The target is the ferredoxin-type protein NapF from Rhodobacterales, possibly just one domain of it. The site is made mostly of loops, where acidic side chains lie among aromatic and other nonpolar ones.

Target sequence: MTQAPLLSASLGRRGFLSRKRHVQRPPWTTEARVRESCTSCGDCIRACPEAILIPGPAGTPGLDFTRGECTFCADCANACGEDVFFDITEMPWTLTAEIGSACLLTQGVSCRACSDFCETEALRFDLRAGPVGAINVDAAACTGCGACVAACPVGTITVSPEEQPAKEPVA

The binder is a nanobody of 116 residues, starting from this sequence: QLQLVESGGGLVQAGGSMRLSCAASGSALFVNMGWHRQAPGKQRELVAAIIFGRTDYDDSVKGRFTISRDNTKNTVYLQMNSLKVEDTAVYYCARLHIGHSLRLYWGQGTQVTVSS

Every structure and every effect on binding described here is computed, not measured. Residues are numbered sequentially along each chain, not by an antibody scheme.

The starting design is the first running best. Its CDR1 lies against target W28, N78 and I88, and its CDR2 against F72, M91 and P92. CDR3 follows the target stretch from E69 to D75 and also reaches E50 and F117.

What's the verdict on R95→T, in CDR3?

Result: Unfavourable, with weaker predicted binding. Binder R95 forms a salt bridge with target D75, which a short, uncharged threonine cannot reproduce. That is the likely cost, although the candidate cannot be placed reliably on the target, so its own contacts are unknown.

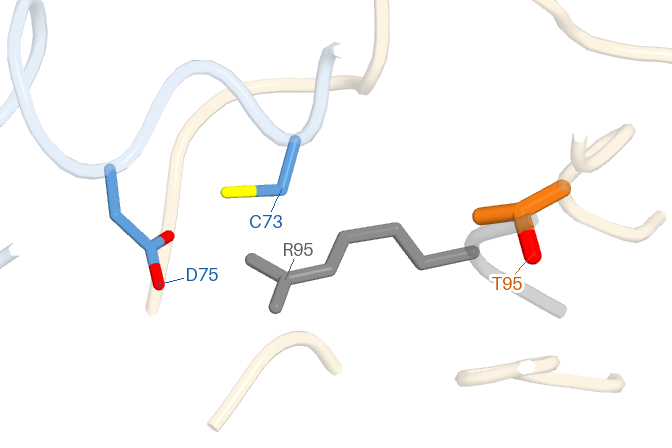
R95→T beside target C73 and D75, with the old side chain gray, the new one orange and target residues blue, as in all the close-ups. The close-ups each come from a single predicted structure, whose polar contacts are dashed; the text counts only contacts that most of the models share.

Would F30→R, in CDR1, be a gain or a loss for predicted binding?

Result: A predicted loss. Binder F30 only grazes target C73 and I88, and the arginine candidate has no dependable modelled position. Such light contacts do little to explain the outcome.

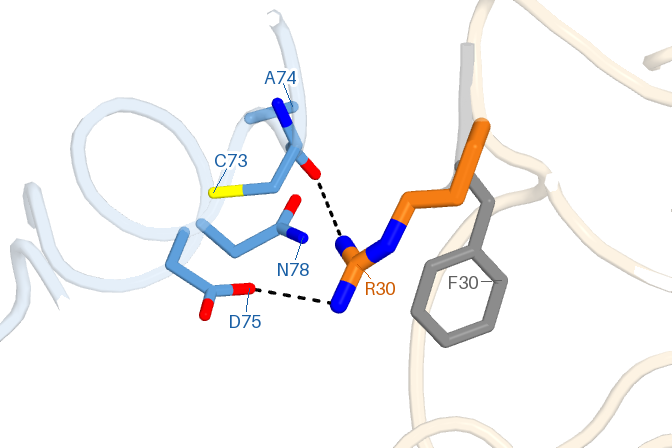
F30→R with target C73, A74, D75 and N78.

Does the candidate A28→V/H100→R outperform the running best in predicted binding?

Result: No, it is predicted to underperform. In CDR1, A28 brushes target N78, while in CDR3, H100 rests against target F117 and has a backbone hydrogen bond to E69. Both replacements are larger, but where they would sit is uncertain, and this pair does not show which one is responsible.

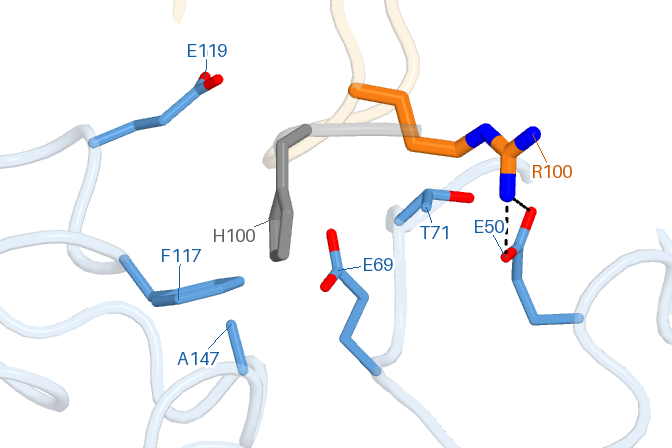
H100→R among target E50, E69, T71, F117, E119 and A147.

Is it true that G53→L, in CDR2, would leave predicted binding unaffected?

Result: No, binding is expected to drop. Binder G53 has no consistent target contact, and the candidate yields no trustworthy complex. Leucine may need room that is not there, or the loop may depend on backbone angles that glycine adopts most easily.

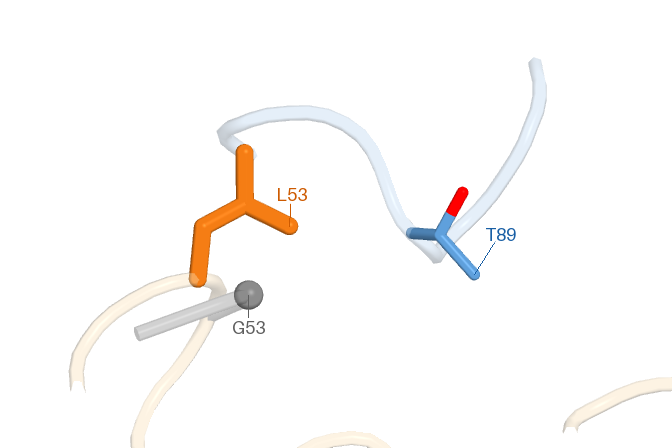
G53→L near target T89.

What's the verdict on G99→K/H100→Y, at neighbouring CDR3 positions?

Result: Unfavourable, as modelled binding weakens. Binder G99 lightly touches target E69 and E119, and H100 engages E69 and F117. Lysine near acids and tyrosine near an aromatic ring look complementary, yet no well-defined binding arrangement emerges. Added bulk may be the trouble, at either position or both.

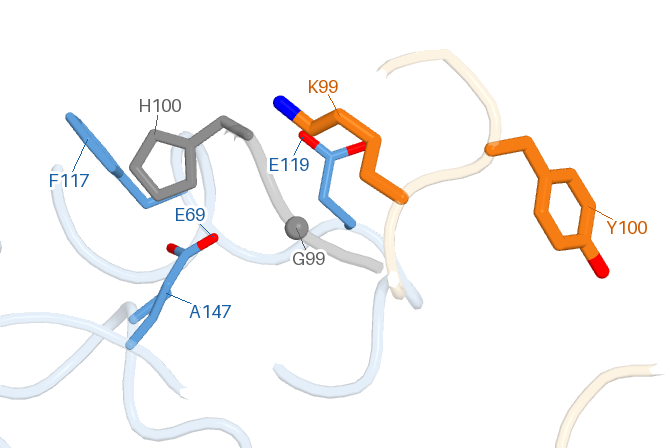
G99→K/H100→Y laid onto the earlier design's pose, with target E69, F117, E119 and A147.

Would F52→Y/S101→N be a gain or a loss?

Result: A loss in computed binding. F52 in CDR2 nestles against target F72, M91 and P92, and S101 in CDR3 hydrogen-bonds with target E50 and E69. Tyrosine brings a hydroxyl to a nonpolar patch, while asparagine changes the reach of a polar group. Either could matter, but the candidate's placement is too uncertain to tell.

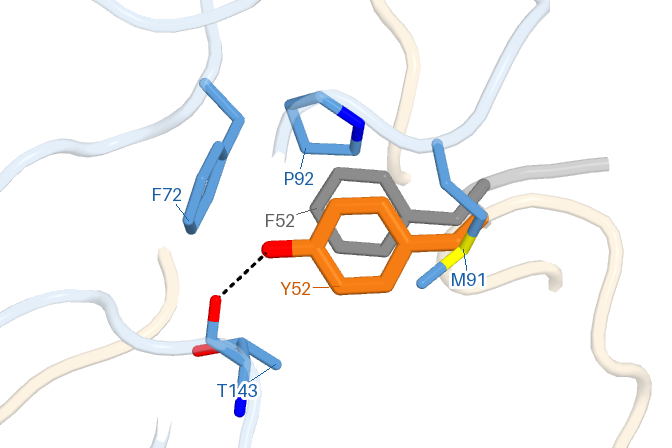
F52→Y with target F72, M91, P92 and T143.

Is it correct to say that F30→V is predicted to outperform the running best?

Result: No, its predicted binding is weaker. Valine keeps this CDR1 position nonpolar, but whether it still reaches target C73 or I88 is unresolved. Since arginine also fares worse here, the phenyl ring may help shape the binder's own loop.

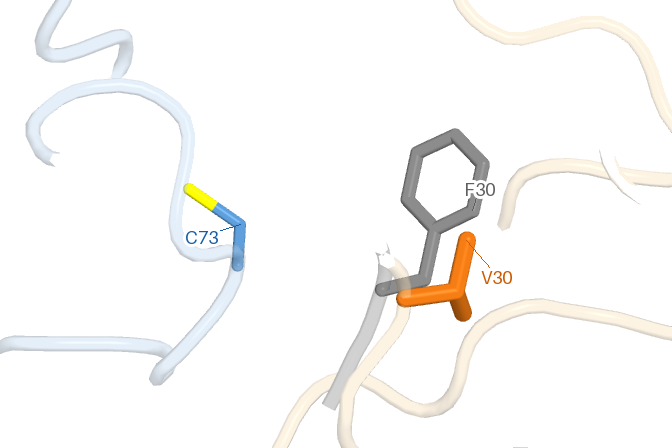
F30→V beside target C73.

Would H100→W leave modelled binding unaffected?

Result: No, it is predicted to fall. Tryptophan offers target F117 a broader ring than binder H100 does, but no reliable complex results. The space by target E69 and F117 may suit the smaller, more polar histidine.

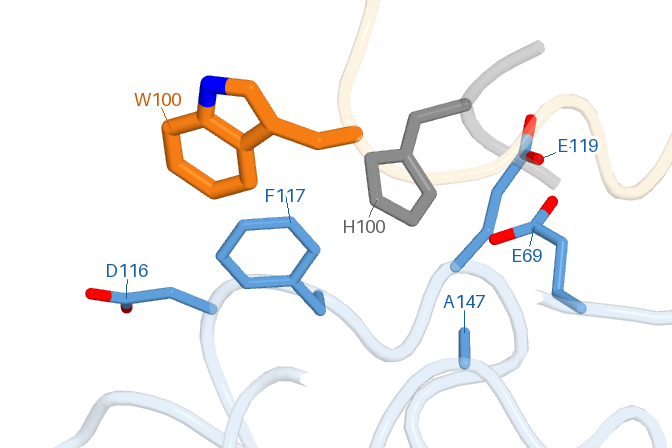
H100→W with target E69, D116, F117, E119 and A147.

What's the verdict on H97→R, in CDR3?

Result: Unfavourable, with weaker binding expected. Binder H97 hydrogen-bonds to target T71 and lies against both T71 and C73. Arginine's contacts cannot be established, but a long, charged side chain plausibly fits poorly against these uncharged residues.

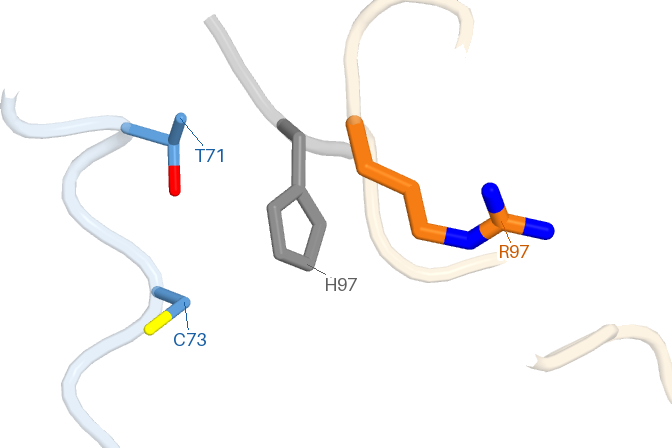
H97→R laid onto the earlier design's pose, with target T71 and C73.

Would V31→A/H97→L, in CDR1 and CDR3, be a gain or a loss?

Result: A large predicted gain, and both substitutions enter the running best. Binder A31 keeps valine's contact with target W28 but gives up I88. L97 still lies against target T71 and C73, without histidine's hydrogen bond. Elsewhere, binder G53 gains a backbone-to-backbone hydrogen bond with target T89, and R95 gains a hydrogen bond to the backbone of target C73.

A smaller residue at 31 and a nonpolar one at 97 may let the loops seat more snugly. Neither substitution is tested alone, so the credit belongs to the pair.

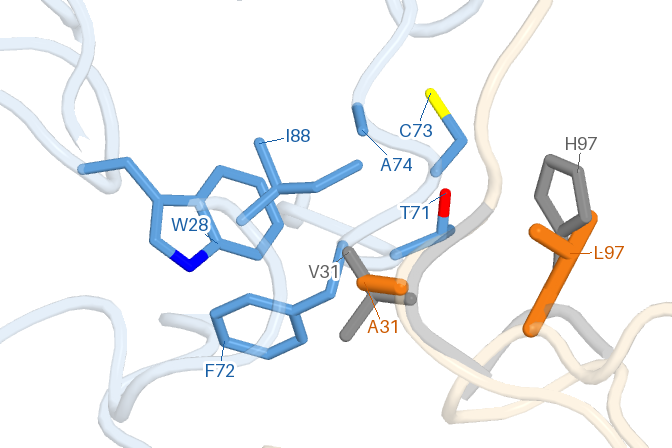
V31→A/H97→L with target W28, T71, F72, C73, A74 and I88.

Does S27→T, in CDR1, outperform the running best?

Result: No, predicted performance is on par, and serine stays. Binder S27 only skims target N78, and threonine has no steady partner. Nearby, binder L29 regains the contact with target I88 that it has in the starting design, with no evident net benefit.

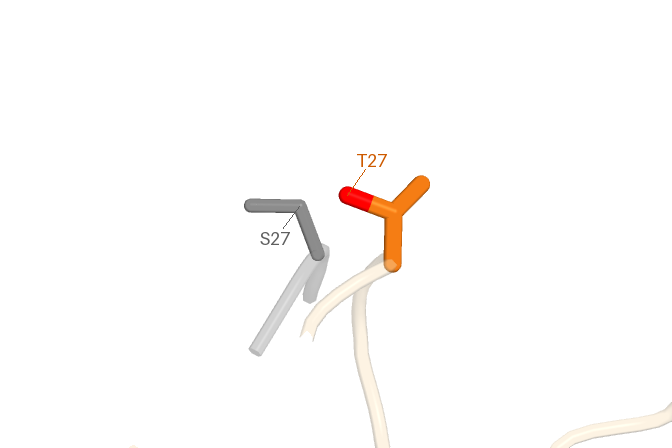
S27→T, with no target residue close enough to be drawn.

Is it true that F52→G would leave predicted binding unaffected?

Result: No, predicted binding drops sharply. Glycine removes the ring with which CDR2 covers target F72, M91 and P92, and the candidate finds no convincing position on the target. This single substitution suggests that burying that hydrophobic patch is a major support of the interface.

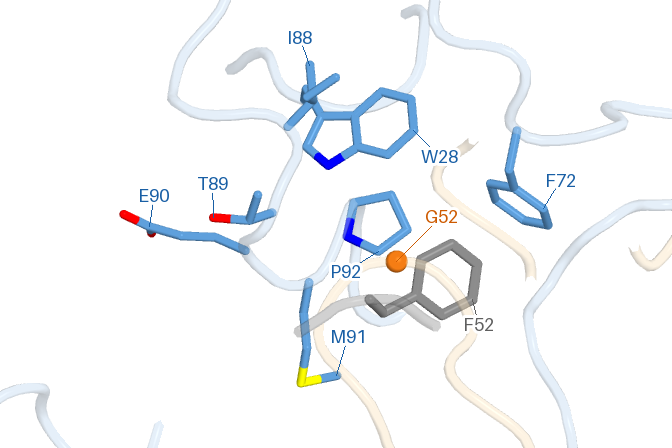
F52→G with target residues including W28, F72, M91 and P92.

What's the verdict on I98→L, in CDR3?

Result: Favourable: predicted binding improves, and L98 is carried forward. Both residues share a main-chain hydrogen bond with target T71 and lean on F72, while binder L97 loses its contact with T71. The contacts do not explain the gain. Moving the side-chain branch away from the backbone may ease the local fit.

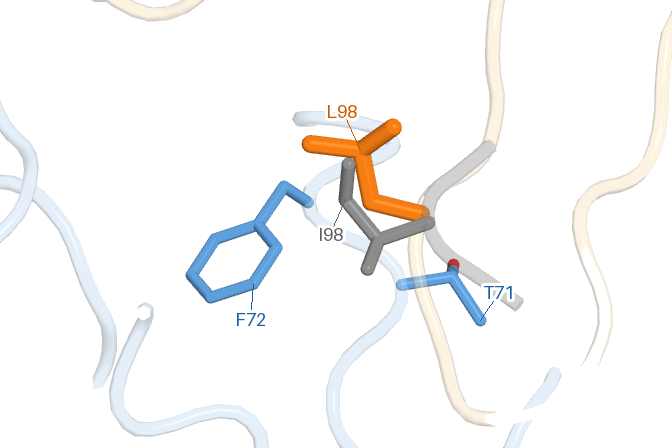
I98→L beside target T71 and F72.

Would G99→R, in CDR3, be a gain or a loss?

Result: A large loss in modelled binding. Binder G99 makes only glancing contact with target E69, C70 and E119. Arginine adds a salt bridge to E69, packing against E69 and F117, and a backbone hydrogen bond to E119. Binder R95 also comes to rest against target C73.

However, the backbone hydrogen bonds from binder L98 to target T71 and from binder H100 to target E69 disappear. Making room for arginine probably pulls the loop out of register, at a cost the new contacts cannot repay.

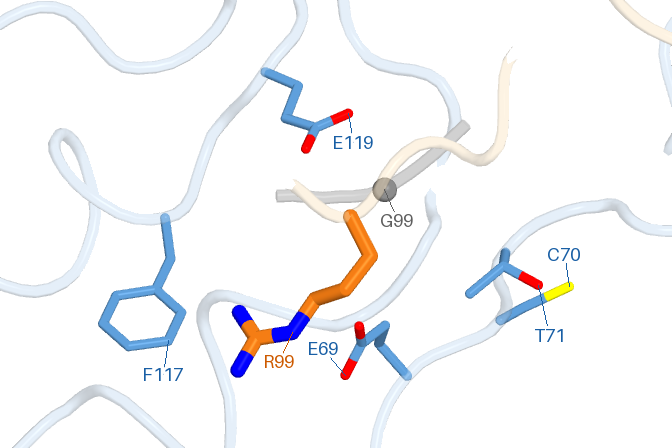
G99→R among target E69, C70, T71, F117 and E119.

Is it correct to say that H100→R, on its own, outperforms the running best?

Result: No, it is computed to underperform. Arginine retains the backbone hydrogen bond to target E69 and the contact with F117, but loses histidine's additional hydrogen bond and packing with E69. Together with the tryptophan candidate, this suggests that histidine's compact shape and bonding geometry matter more than extra charge or ring area.

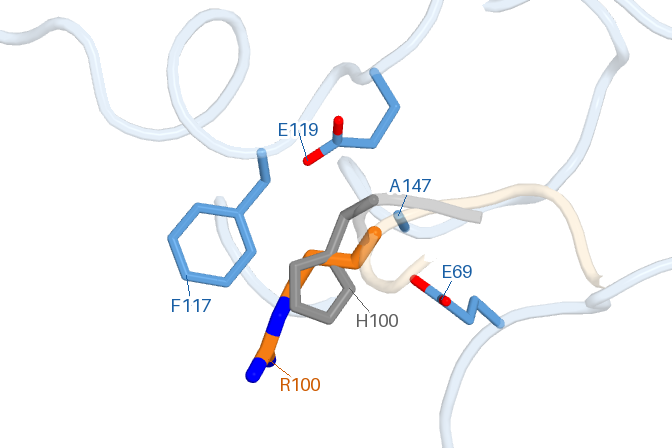
H100→R with target E69, F117, E119 and A147.

Would S101→K, in CDR3, leave predicted binding unaffected?

Result: No, binding is predicted to rise, and K101 joins the running best. By this stage binder S101 merely grazes target E119, whereas the longer lysine lies against it. A contact between binder F52 and target W28 is lost. Positive charge may also suit this acidic region, although no salt bridge to the lysine is modelled.

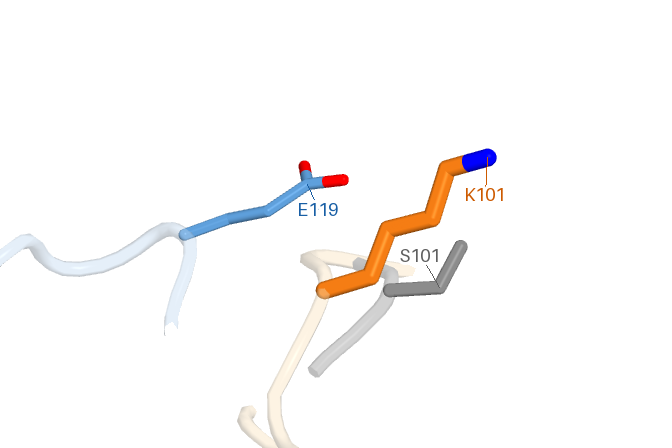
S101→K beside target E119.

What's the verdict on L29→H/R95→F, in CDR1 and CDR3?

Result: Unfavourable, with much weaker predicted binding. Binder H29 keeps the backbone hydrogen bond to target N78 but loses leucine's contact with I88. F95 rests on target C73, giving up arginine's salt bridge with D75 and its hydrogen bond to the C73 backbone. Binder L97 touches target T71 again. The earlier R95→T candidate makes the missing arginine a likely contributor, but the two effects cannot be separated here.

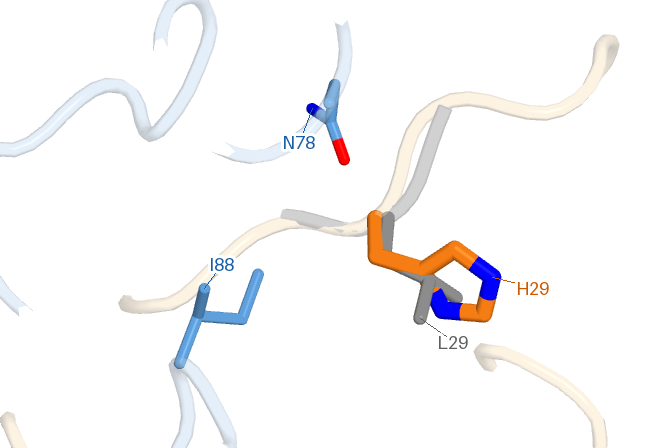
L29→H with target N78 and I88.

Would A28→I/L29→S, both in CDR1, be a gain or a loss?

Result: A large predicted loss. Binder A28 sits at the edge of target N78, while L29 has a backbone hydrogen bond to N78 and covers I88. The candidate cannot be positioned with any certainty. Serine may leave I88 uncovered, isoleucine may crowd the loop, or both.

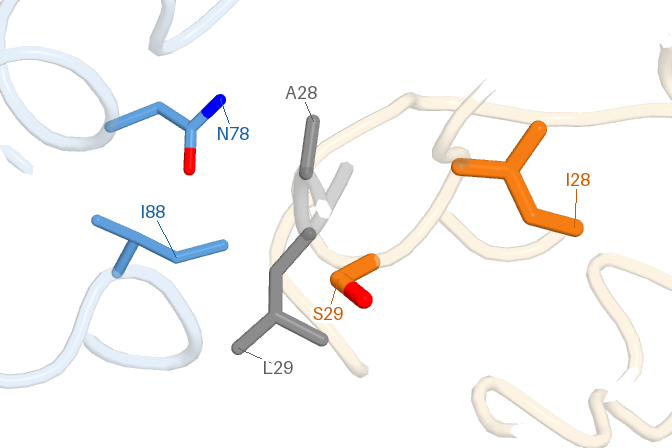
A28→I/L29→S with target N78 and I88.

The best design overall carries V31→A/H97→L/I98→L/S101→K. It is predicted to bind far better than the start, and its interface is modelled with confidence.

Final sequence: QLQLVESGGGLVQAGGSMRLSCAASGSALFANMGWHRQAPGKQRELVAAIIFGRTDYDDSVKGRFTISRDNTKNTVYLQMNSLKVEDTAVYYCARLLLGHKLRLYWGQGTQVTVSS

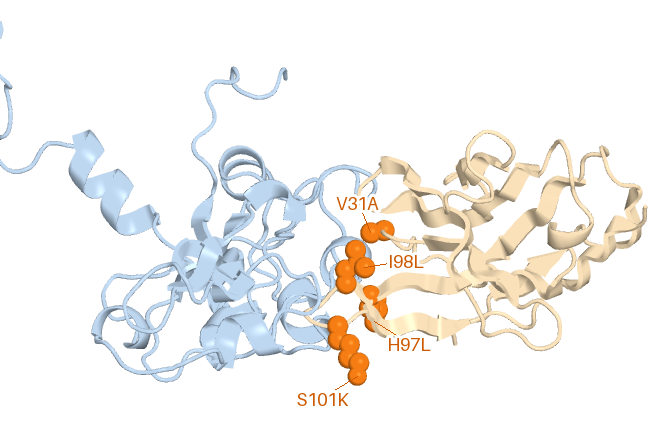
The whole final complex, with the target pale blue, the binder pale orange and the side chains that differ from the start as orange spheres.

Against this target, the predictions favour a binder that covers the nonpolar surface with CDR1 and CDR2. Phenylalanine at 52 lies on target F72, M91, P92 and T143, and leucine at 29 on I88. Alanine at 31 meets target W28 and is favoured in combination with CDR3 leucine at 97, against C73. Glycine at 53 bonds to the backbone of target T89, a residue that framework R69 also touches.

In CDR3, they favour close backbone pairing flanked by basic side chains. Leucine at 98 pairs with target T71, glycine at 99 appears to keep the loop in register, and histidine at 100 fits among target E69, F117 and A147 while its backbone bonds to E119. Binder R95 and R103 form salt bridges with target D75 and E50 respectively, though position 103 is never varied, and K101 lies against target E119.

The predictions argue against removing the rings of binder F30 or F52, replacing R95, putting large side chains at G53 or G99, or enlarging H100. The paired substitutions that replace L29 also fare badly. Although the site is acidic, added positive charge is favoured only at 101 among the positions tried, and a new salt bridge appears to be a poor trade for the backbone hydrogen bonds of CDR3.